Reading an antibody interface on a YcfA family protein

The target was a small YcfA family protein from Bacillota. Its site consisted mainly of strands, with neighbouring loops and a little of a helix, and it mixed hydrophobic side chains with arginines.

Target sequence: MARIEKLLQKMKNRPNGITLEEIEKVLRHYGYILVRVKGSHHHYRSQAGELITIPKHNPLKAVYVKDVLERIGE

The binder was an antibody Fv, starting from: VH: QITLKESGPTLVKPTQTLTLTCTVSGFSLTTNNIHWIRQPPGKALEWLGVIWNDGDTDYNAAFMSRLTITKDNSKNQVVLTMNNMDPVDTATYYCARILDGMWAFGYWGQGTLVTVSS VL: DIQMTQSPSSLSASVGDRVTITCKASQDIEDIVAWYQQKPGKAPKLLIYDASKRKTGVPDRFSGSGYGTDFTFTISSLQPEDIATYFCQQTSRLPYTFGQGTKLEIK

The two are predicted to dock like this:
């Protein structure tokens, strides 16, 4: 299915319009799991242990969306 | 060849502190994460915690008040410390690592049975 | 925490039978489920990951399926060496949680 591909395209085209739910779907697809919720932040780790921290705000600031894209190689 | 091996005491008295060491070979602790999992006799597996490649930890909330995981990357050792042991903590303790690129435990130590009794 | 509820708790079957074990997650975990075989006195052995993918070297009589909350593990033709306890595990988020297990016996 093209759902993740559509979401990646949305992240690239409209980084200011991405929700926490949307970024979590992308992170799960790329092998990150939620390991900790601390205060207003969600913490995710990859299989190798790489840490990504995302604030609990909708929509996310573009800087976080672009950081995720960079870390997953998009 | 990837291996993990648990070592430490097999008998602990109630209220004492358990210290177990997982010695690893065939991979680096600087690029891999080690989990501790236990299994009470005849019961389900219980995940205890993980020490990440960067040295940070995450613990199962049920155990976090008395559980500490540390490591020494150069010695290939990960250490589990659990305070205030009780007979209900009698279990086989395993260290484990995920299979490369997957969220599943493909590598396990042989396990060590720890009995907590007077 | 995500609860994994496994059924049945025990199962008796004949060599050659098709065996099915189910696991239900208390929350949507997509396909992020593993299945393990454990024989007495041994560490668990990974059979299936991501709900349906066999680990290298696992015989093709072992399979898994499911998405969301309902998962199935199947042995297509039971062999004598398959006597063991089988566990599901969610790997979607910490803390990792395991099913209660299904003890499989050959009658």
């Amino acid at each position: 299915m093209a759902r993740i591909e559509k979401l990646l395209q949305k992240m690239k085209n409209r980084p200011n319009g991405i929700t926490l739910e949307e970024i979590e779907k992308v992170l799960r697809h790329y092998g990150y799991i939620l390991v900790r919720v601390k205060g207003s932040h969600h913490h995710y780790r990859s299989q190798a242990g790489e840490l990504i921290t995302i604030p609990k705000h909708n929509p996310l600031k573009a800087v976080y969306v672009k950081d995720v894209l960079e870390r997953i190689g998009e | 060849q990837i291996t993990l091996k648990e070592s430490g005491p097999t008998l602990v008295k109630p209220t004492q502190t358990l210290t177990l060491t997982c010695t690893v070979s065939g991979f680096s602790l600087t690029t891999n994460n080690i989990h501790w999992i236990r299994q009470p006799p005849g019961k389900a597996l219980e995940w205890l915690g993980v020490i990440w490649n960067d040295g940070d930890t995450d613990y199962n909330a049920a155990f976090m008040s008395r559980l500490t995981i540390t490591k020494d990357n150069s010695k290939n050792q990960v250490v589990l410390t659990m305070n205030n042991m009780d007979p209900v903590d009698t279990a086989t303790y395993y260290c484990a690592r995920i299979l490369d690129g997957m969220w599943a435990f493909g590598y396990w130590g042989q396990g060590t049975l720890v009995t907590v009794s007077s | 925490d995500i609860q994994m509820t496994q059924s049945p708790s025990s199962l008796s079957a004949s060599v050659g039978d098709r065996v099915t074990i189910t696991c239900k997650a208390s929350q949507d975990i997509e396909d992020i489920v593993a299945w393990y075989q454990q024989k007495p006195g041994k560490a668990p052995k990974l059979l299936i990951y991501d709900a349906s993918k066999r680990k290298t070297g696992v015989p093709d009589r072992f399979s898994g399926s499911g998405y969301g909350t309902d998962f199935t593990f199947t042995i297509s033709s039971l062999q004598p060496e398959d006597i063991a306890t089988y566990f599901c595990q969610q790997t979607s988020r910490l803390p990792y949680t395991f099913g209660q297990g299904t003890k499989l016996e050959i009658k």

Residues are numbered sequentially along each chain, not by an antibody scheme. All structures and binding outcomes here were computed, not measured.

In the starting model, heavy Asp54, Asp56 and Asp58 of CDR-H2 formed salt bridges with a basic patch made of target Arg36 and Arg45, while heavy Trp52 lay against target Val35 and Arg45. Heavy Trp103 of CDR-H3 covered target Gly31, Ile33, Ser46 and Gln47. CDR-L3 met the hydrophobic stretch from target Ile33 to Val35, and light Glu30 paired with target Arg28. Each step was made on the working design, meaning the best variant so far.

The first step combined light R93W and L94Y in CDR-L3, and the variant scored far below the start. Light Arg93 had rested on target Leu34, while light Leu94 had packed against target Ile33 and Val35 and shared a backbone hydrogen bond with target Leu34. The variant could not be placed reliably. The aromatic rings may have crowded the strand, but neither edit could be blamed alone.

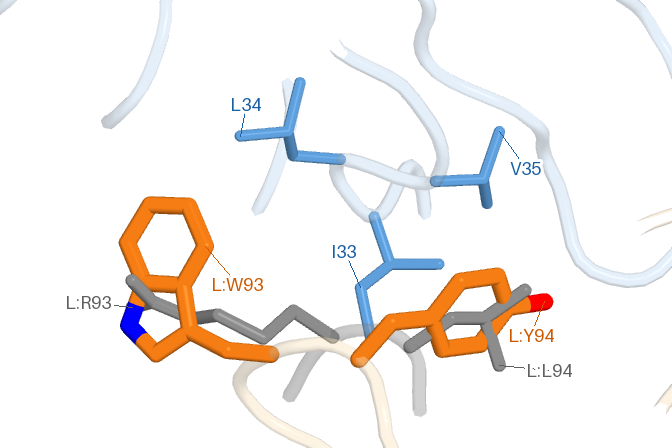
Light R93W and L94Y beside target Ile33, Leu34 and Val35, with old side chains gray, new ones orange and target residues blue. Each close-up shows one of several predicted models, with close polar atoms joined by dashes; the text goes by what most predictions agree on, which may be fewer bonds.

With heavy D56L and D58T in CDR-H2, predicted affinity decreased. Heavy Asp56 had formed salt bridges with target Arg36 and Arg45, and heavy Asp58 with target Arg36. The leucine only grazed target Arg45 and the threonine target Val35, and hydrogen bonds from heavy Thr57 to target Arg36 and from light Leu94 to target Leu34 also disappeared. Neutral side chains probably suited this basic patch less well.

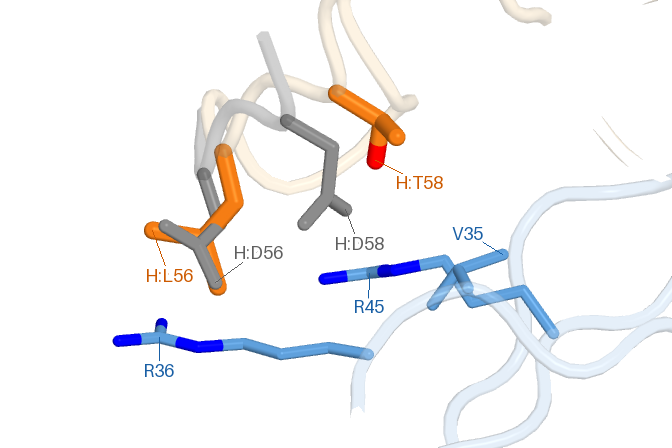
Heavy D56L and D58T with target Val35, Arg36 and Arg45.

Heavy W52R, in the same loop, was a much poorer predicted binder. The tryptophan had offered a broad face to target Val35 and Arg45, whereas the arginine variant gave no trustworthy pose. Lost packing and a positive charge near the target's arginines were both plausible causes.

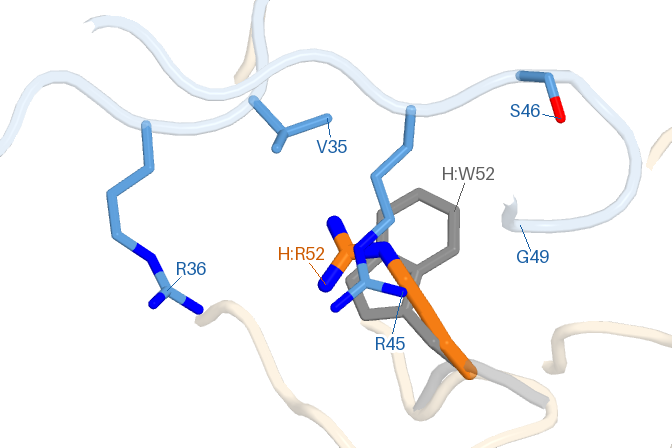
Heavy W52R laid onto the earlier design's pose, near target Val35, Arg36 and Arg45.

Next came heavy N53Y, and the modelled interface deteriorated. The asparagine's hydrogen bond to the backbone of target Ala48 gave way to ring packing on target Ala48 and Gly49. Elsewhere, heavy Ile98 came off target Gln47, light Arg93 came off target Leu34, and heavy Trp103 lost its hydrogen bond to target Gly31. A small polar residue seemed to fit this target loop better.

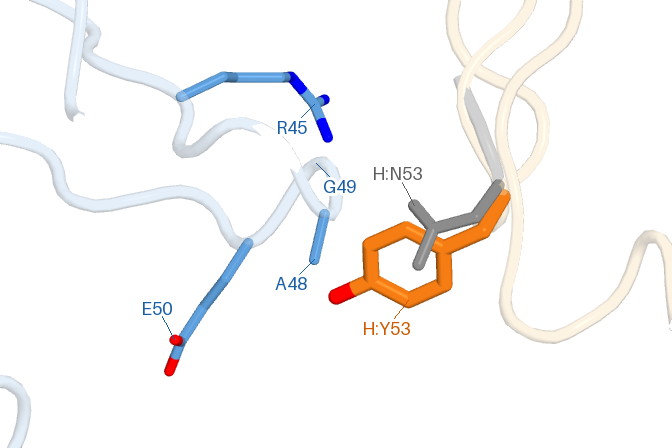
Heavy N53Y with target Arg45, Ala48, Gly49 and Glu50.

Heavy M102S in CDR-H3 and light S92Y in CDR-L3 were made together, and predicted affinity increased. Heavy Met102 had hardly reached target Gln47, while the new serine hydrogen-bonded to it through its own backbone. Light Ser92 had only brushed target Ile33 and Leu34, while the tyrosine lay against target Arg28 and hydrogen-bonded to it, as a ring bearing a hydroxyl is well suited to do. Heavy Trp103 also gained packing on target Arg45, although light Leu94 lost its packing on target Ile33. The credit could not be divided, and both edits entered the working design.

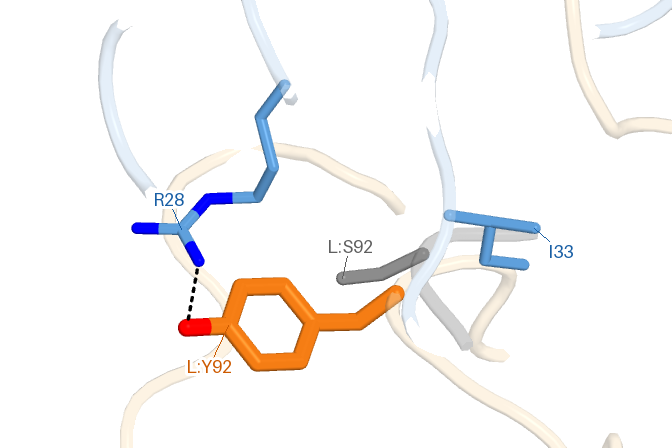
Light S92Y with target Arg28 and Ile33.

Light L94R scored far below this new working design. The leucine had covered target Val35 and kept its backbone hydrogen bond with target Leu34, but no dependable pose emerged with arginine. Together with the first step, this suggested that the position favored a moderately sized aliphatic side chain.

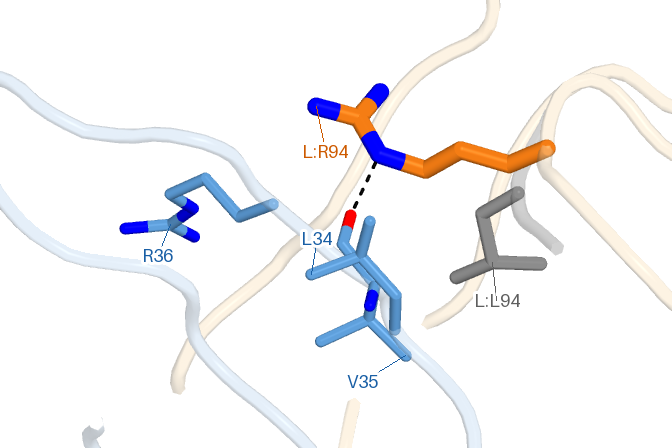
Light L94R with target Leu34, Val35 and Arg36.

With light Y92P, the modelled interface deteriorated sharply. The hydrogen bond and packing on target Arg28 vanished, leaving only glancing contacts. Light Arg93 now sat near the like charge of target Arg28, and heavy Gly101 lost its backbone hydrogen bond to target Gln47. Proline restricts the backbone, so it may also have distorted CDR-L3.

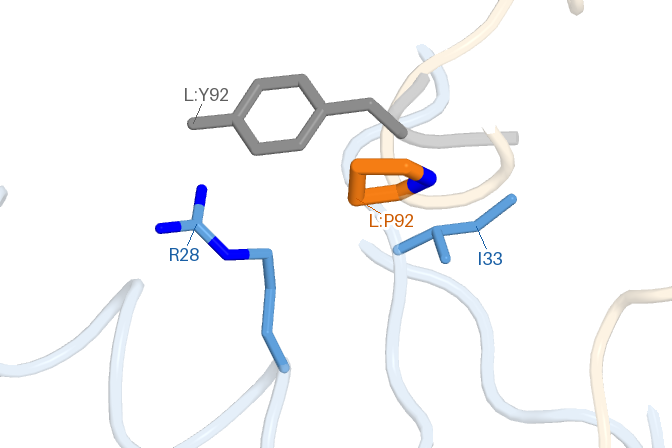
Light Y92P with target Arg28 and Ile33.

Light Y96F, also in CDR-L3, was a better predicted binder and was carried forward. Both rings packed against target Ile33. Light Leu94 regained its contact with that residue, while the bond from heavy Gly101 to target Gln47 was lost. Removing the hydroxyl may have made a better match for this hydrophobic spot.

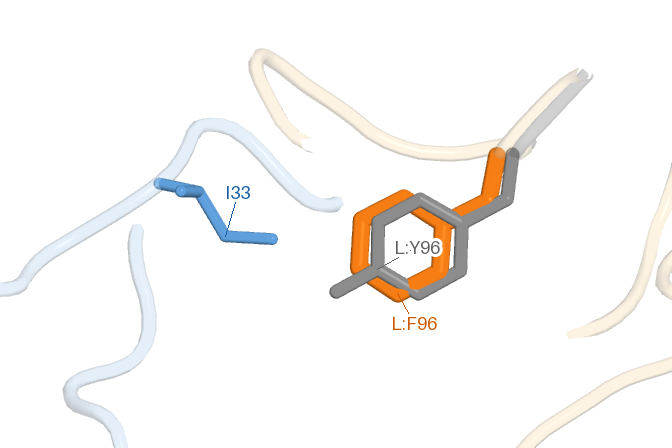
Light Y96F with target Ile33.

Heavy G101N in CDR-H3 left predicted affinity about the same and was not kept. Glycine and asparagine alike only skimmed target Gln47, so the added side chain apparently found nothing useful to do.

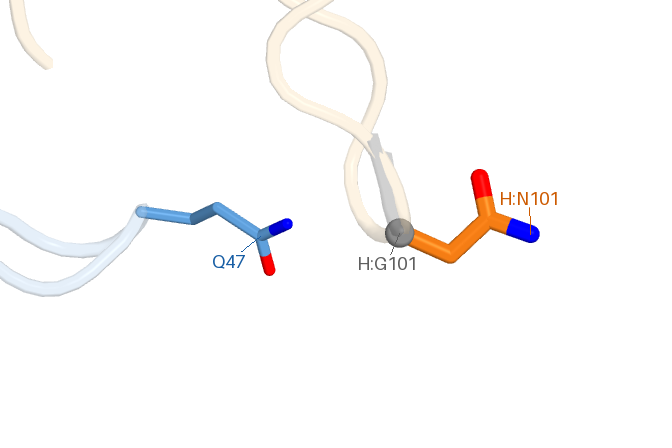
Heavy G101N with target Gln47.

Predicted affinity decreased with heavy D54Y in CDR-H2. A salt bridge to target Arg45 was exchanged for packing on target Gly49. Heavy Thr57, Asp58 and Trp103 also lost contacts with target Arg36, Val35 and Arg45, respectively. New backbone hydrogen bonds from heavy Gly101 and Ser102 to target Gln47 seemed too little to compensate.

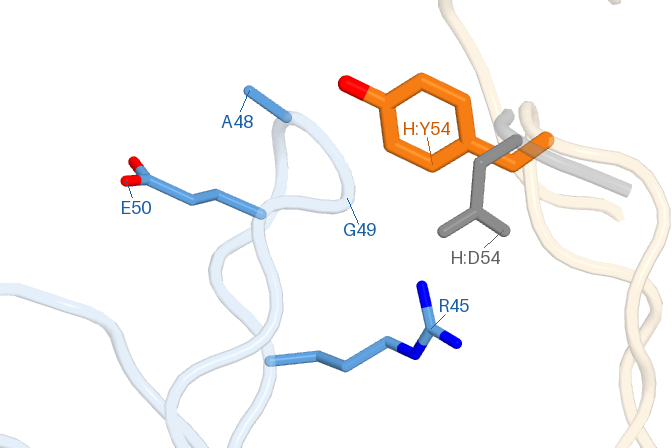
Heavy D54Y with target Arg45, Ala48, Gly49 and Glu50.

The pairing of heavy N33H in CDR-H1 with light Y92N scored about level with the working design, which stayed as it was. Histidine preserved the hydrogen bond to the backbone of target Gln47. Light Asn92 gave up the tyrosine's hold on target Arg28, and light Arg93 again approached that positive charge. Unless histidine masked a loss, this implied that proline's large penalty had involved more than the missing tyrosine contacts.

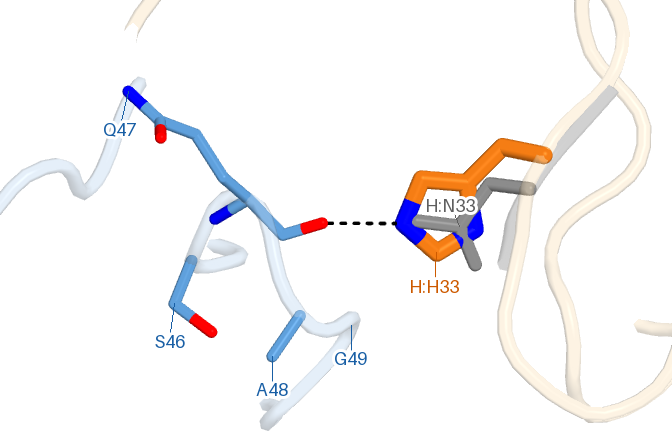
Heavy N33H with target Ser46, Gln47, Ala48 and Gly49.

After heavy N33I, predicted affinity was essentially unchanged, and the edit was left behind. The hydrogen bond to the backbone of target Gln47 was replaced by packing on target Ala48. This position appeared to accept either a polar or a nonpolar contact.

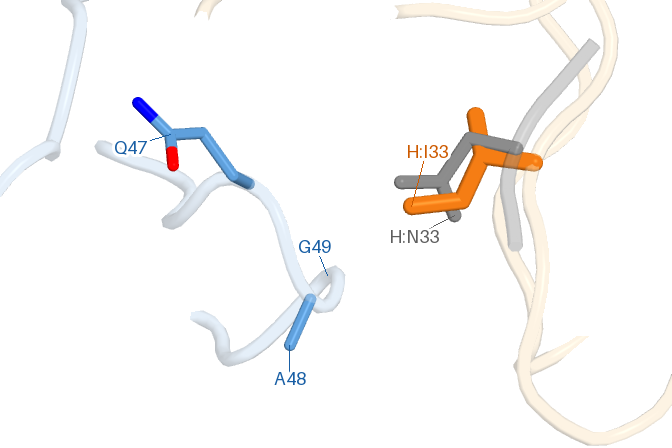
Heavy N33I with target Gln47, Ala48 and Gly49.

Heavy D54P was a poorer predicted binder. Proline lost the salt bridge to target Arg45 and scarcely met target Gly49. As with tyrosine here, heavy Thr57 and Trp103 lost contacts with the target's arginines, while CDR-H3 gained backbone bonds to target Gln47. Similar results from such different replacements pointed to the missing carboxylate as the shared cause.

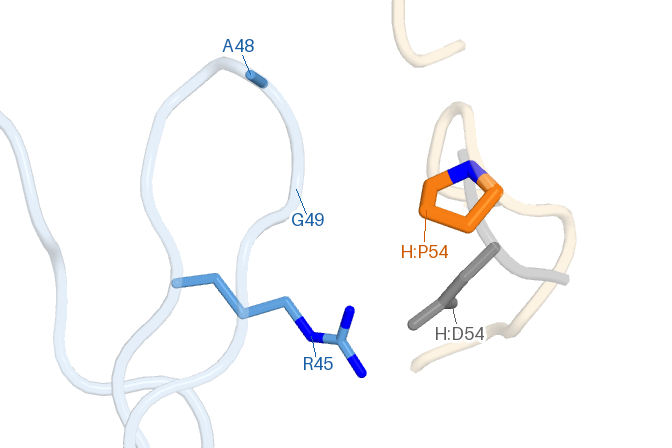
Heavy D54P with target Arg45, Ala48 and Gly49.

With light I32M in CDR-L1, the modelled interface improved, and the edit joined the working design. Isoleucine had made only marginal contact with target Arg28, and the more flexible methionine lightly touched both target Arg28 and Ile33. These contacts did not explain the gain.

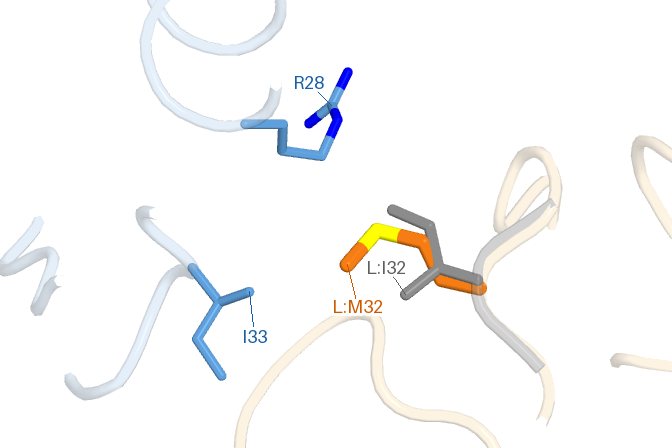
Light I32M with target Arg28 and Ile33.

Heavy W103V in CDR-H3 scored far below the working design. Tryptophan had hydrogen-bonded to the backbone of target Gly31 and spread across target Ile33, Arg45, Ser46 and Gln47. Valine packed only against target Gly31 and Ile33. Heavy Thr57 and Asp58 lost contacts too, although heavy Gly101 and Ser102 gained backbone bonds to target Gln47. Valine, with no side-chain donor, was probably also too small to span this surface.

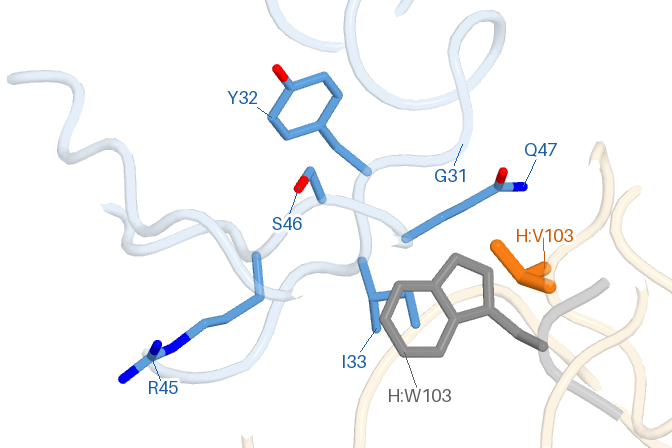
Heavy W103V with target Gly31, Ile33, Arg45, Ser46 and Gln47.

The best design overall carried heavy M102S with light I32M, S92Y and Y96F. It was a far better predicted binder than the start, and its interface was modelled with confidence.

Final sequence: VH: QITLKESGPTLVKPTQTLTLTCTVSGFSLTTNNIHWIRQPPGKALEWLGVIWNDGDTDYNAAFMSRLTITKDNSKNQVVLTMNNMDPVDTATYYCARILDGSWAFGYWGQGTLVTVSS VL: DIQMTQSPSSLSASVGDRVTITCKASQDIEDMVAWYQQKPGKAPKLLIYDASKRKTGVPDRFSGSGYGTDFTFTISSLQPEDIATYFCQQTYRLPFTFGQGTKLEIK

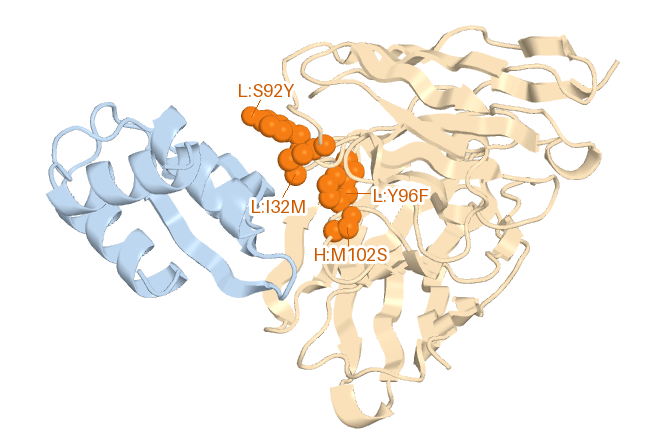
The whole final complex, with the target pale blue, the binder pale orange and side chains that differ from the start as orange spheres.

Against this target, the predictions favored tryptophans at heavy 52 and 103 for broad packing, aspartates at heavy 54 and at the jointly tested heavy 56 and 58 facing target Arg36 and Arg45, and a small hydrogen-bonding residue at heavy 53. Along target Ile33 to Val35, they favored leucine at light 94 and phenylalanine at light 96. Methionine was preferred at light 32, as was light Tyr92 in combination with heavy Ser102, while heavy 33 and 101 tolerated the replacements tried. The models argued against arginine at heavy 52 or light 94, paired aromatics at light 93 and 94, tyrosine at heavy 53, proline at light 92, shrinking heavy 103, and stripping negative charge from CDR-H2.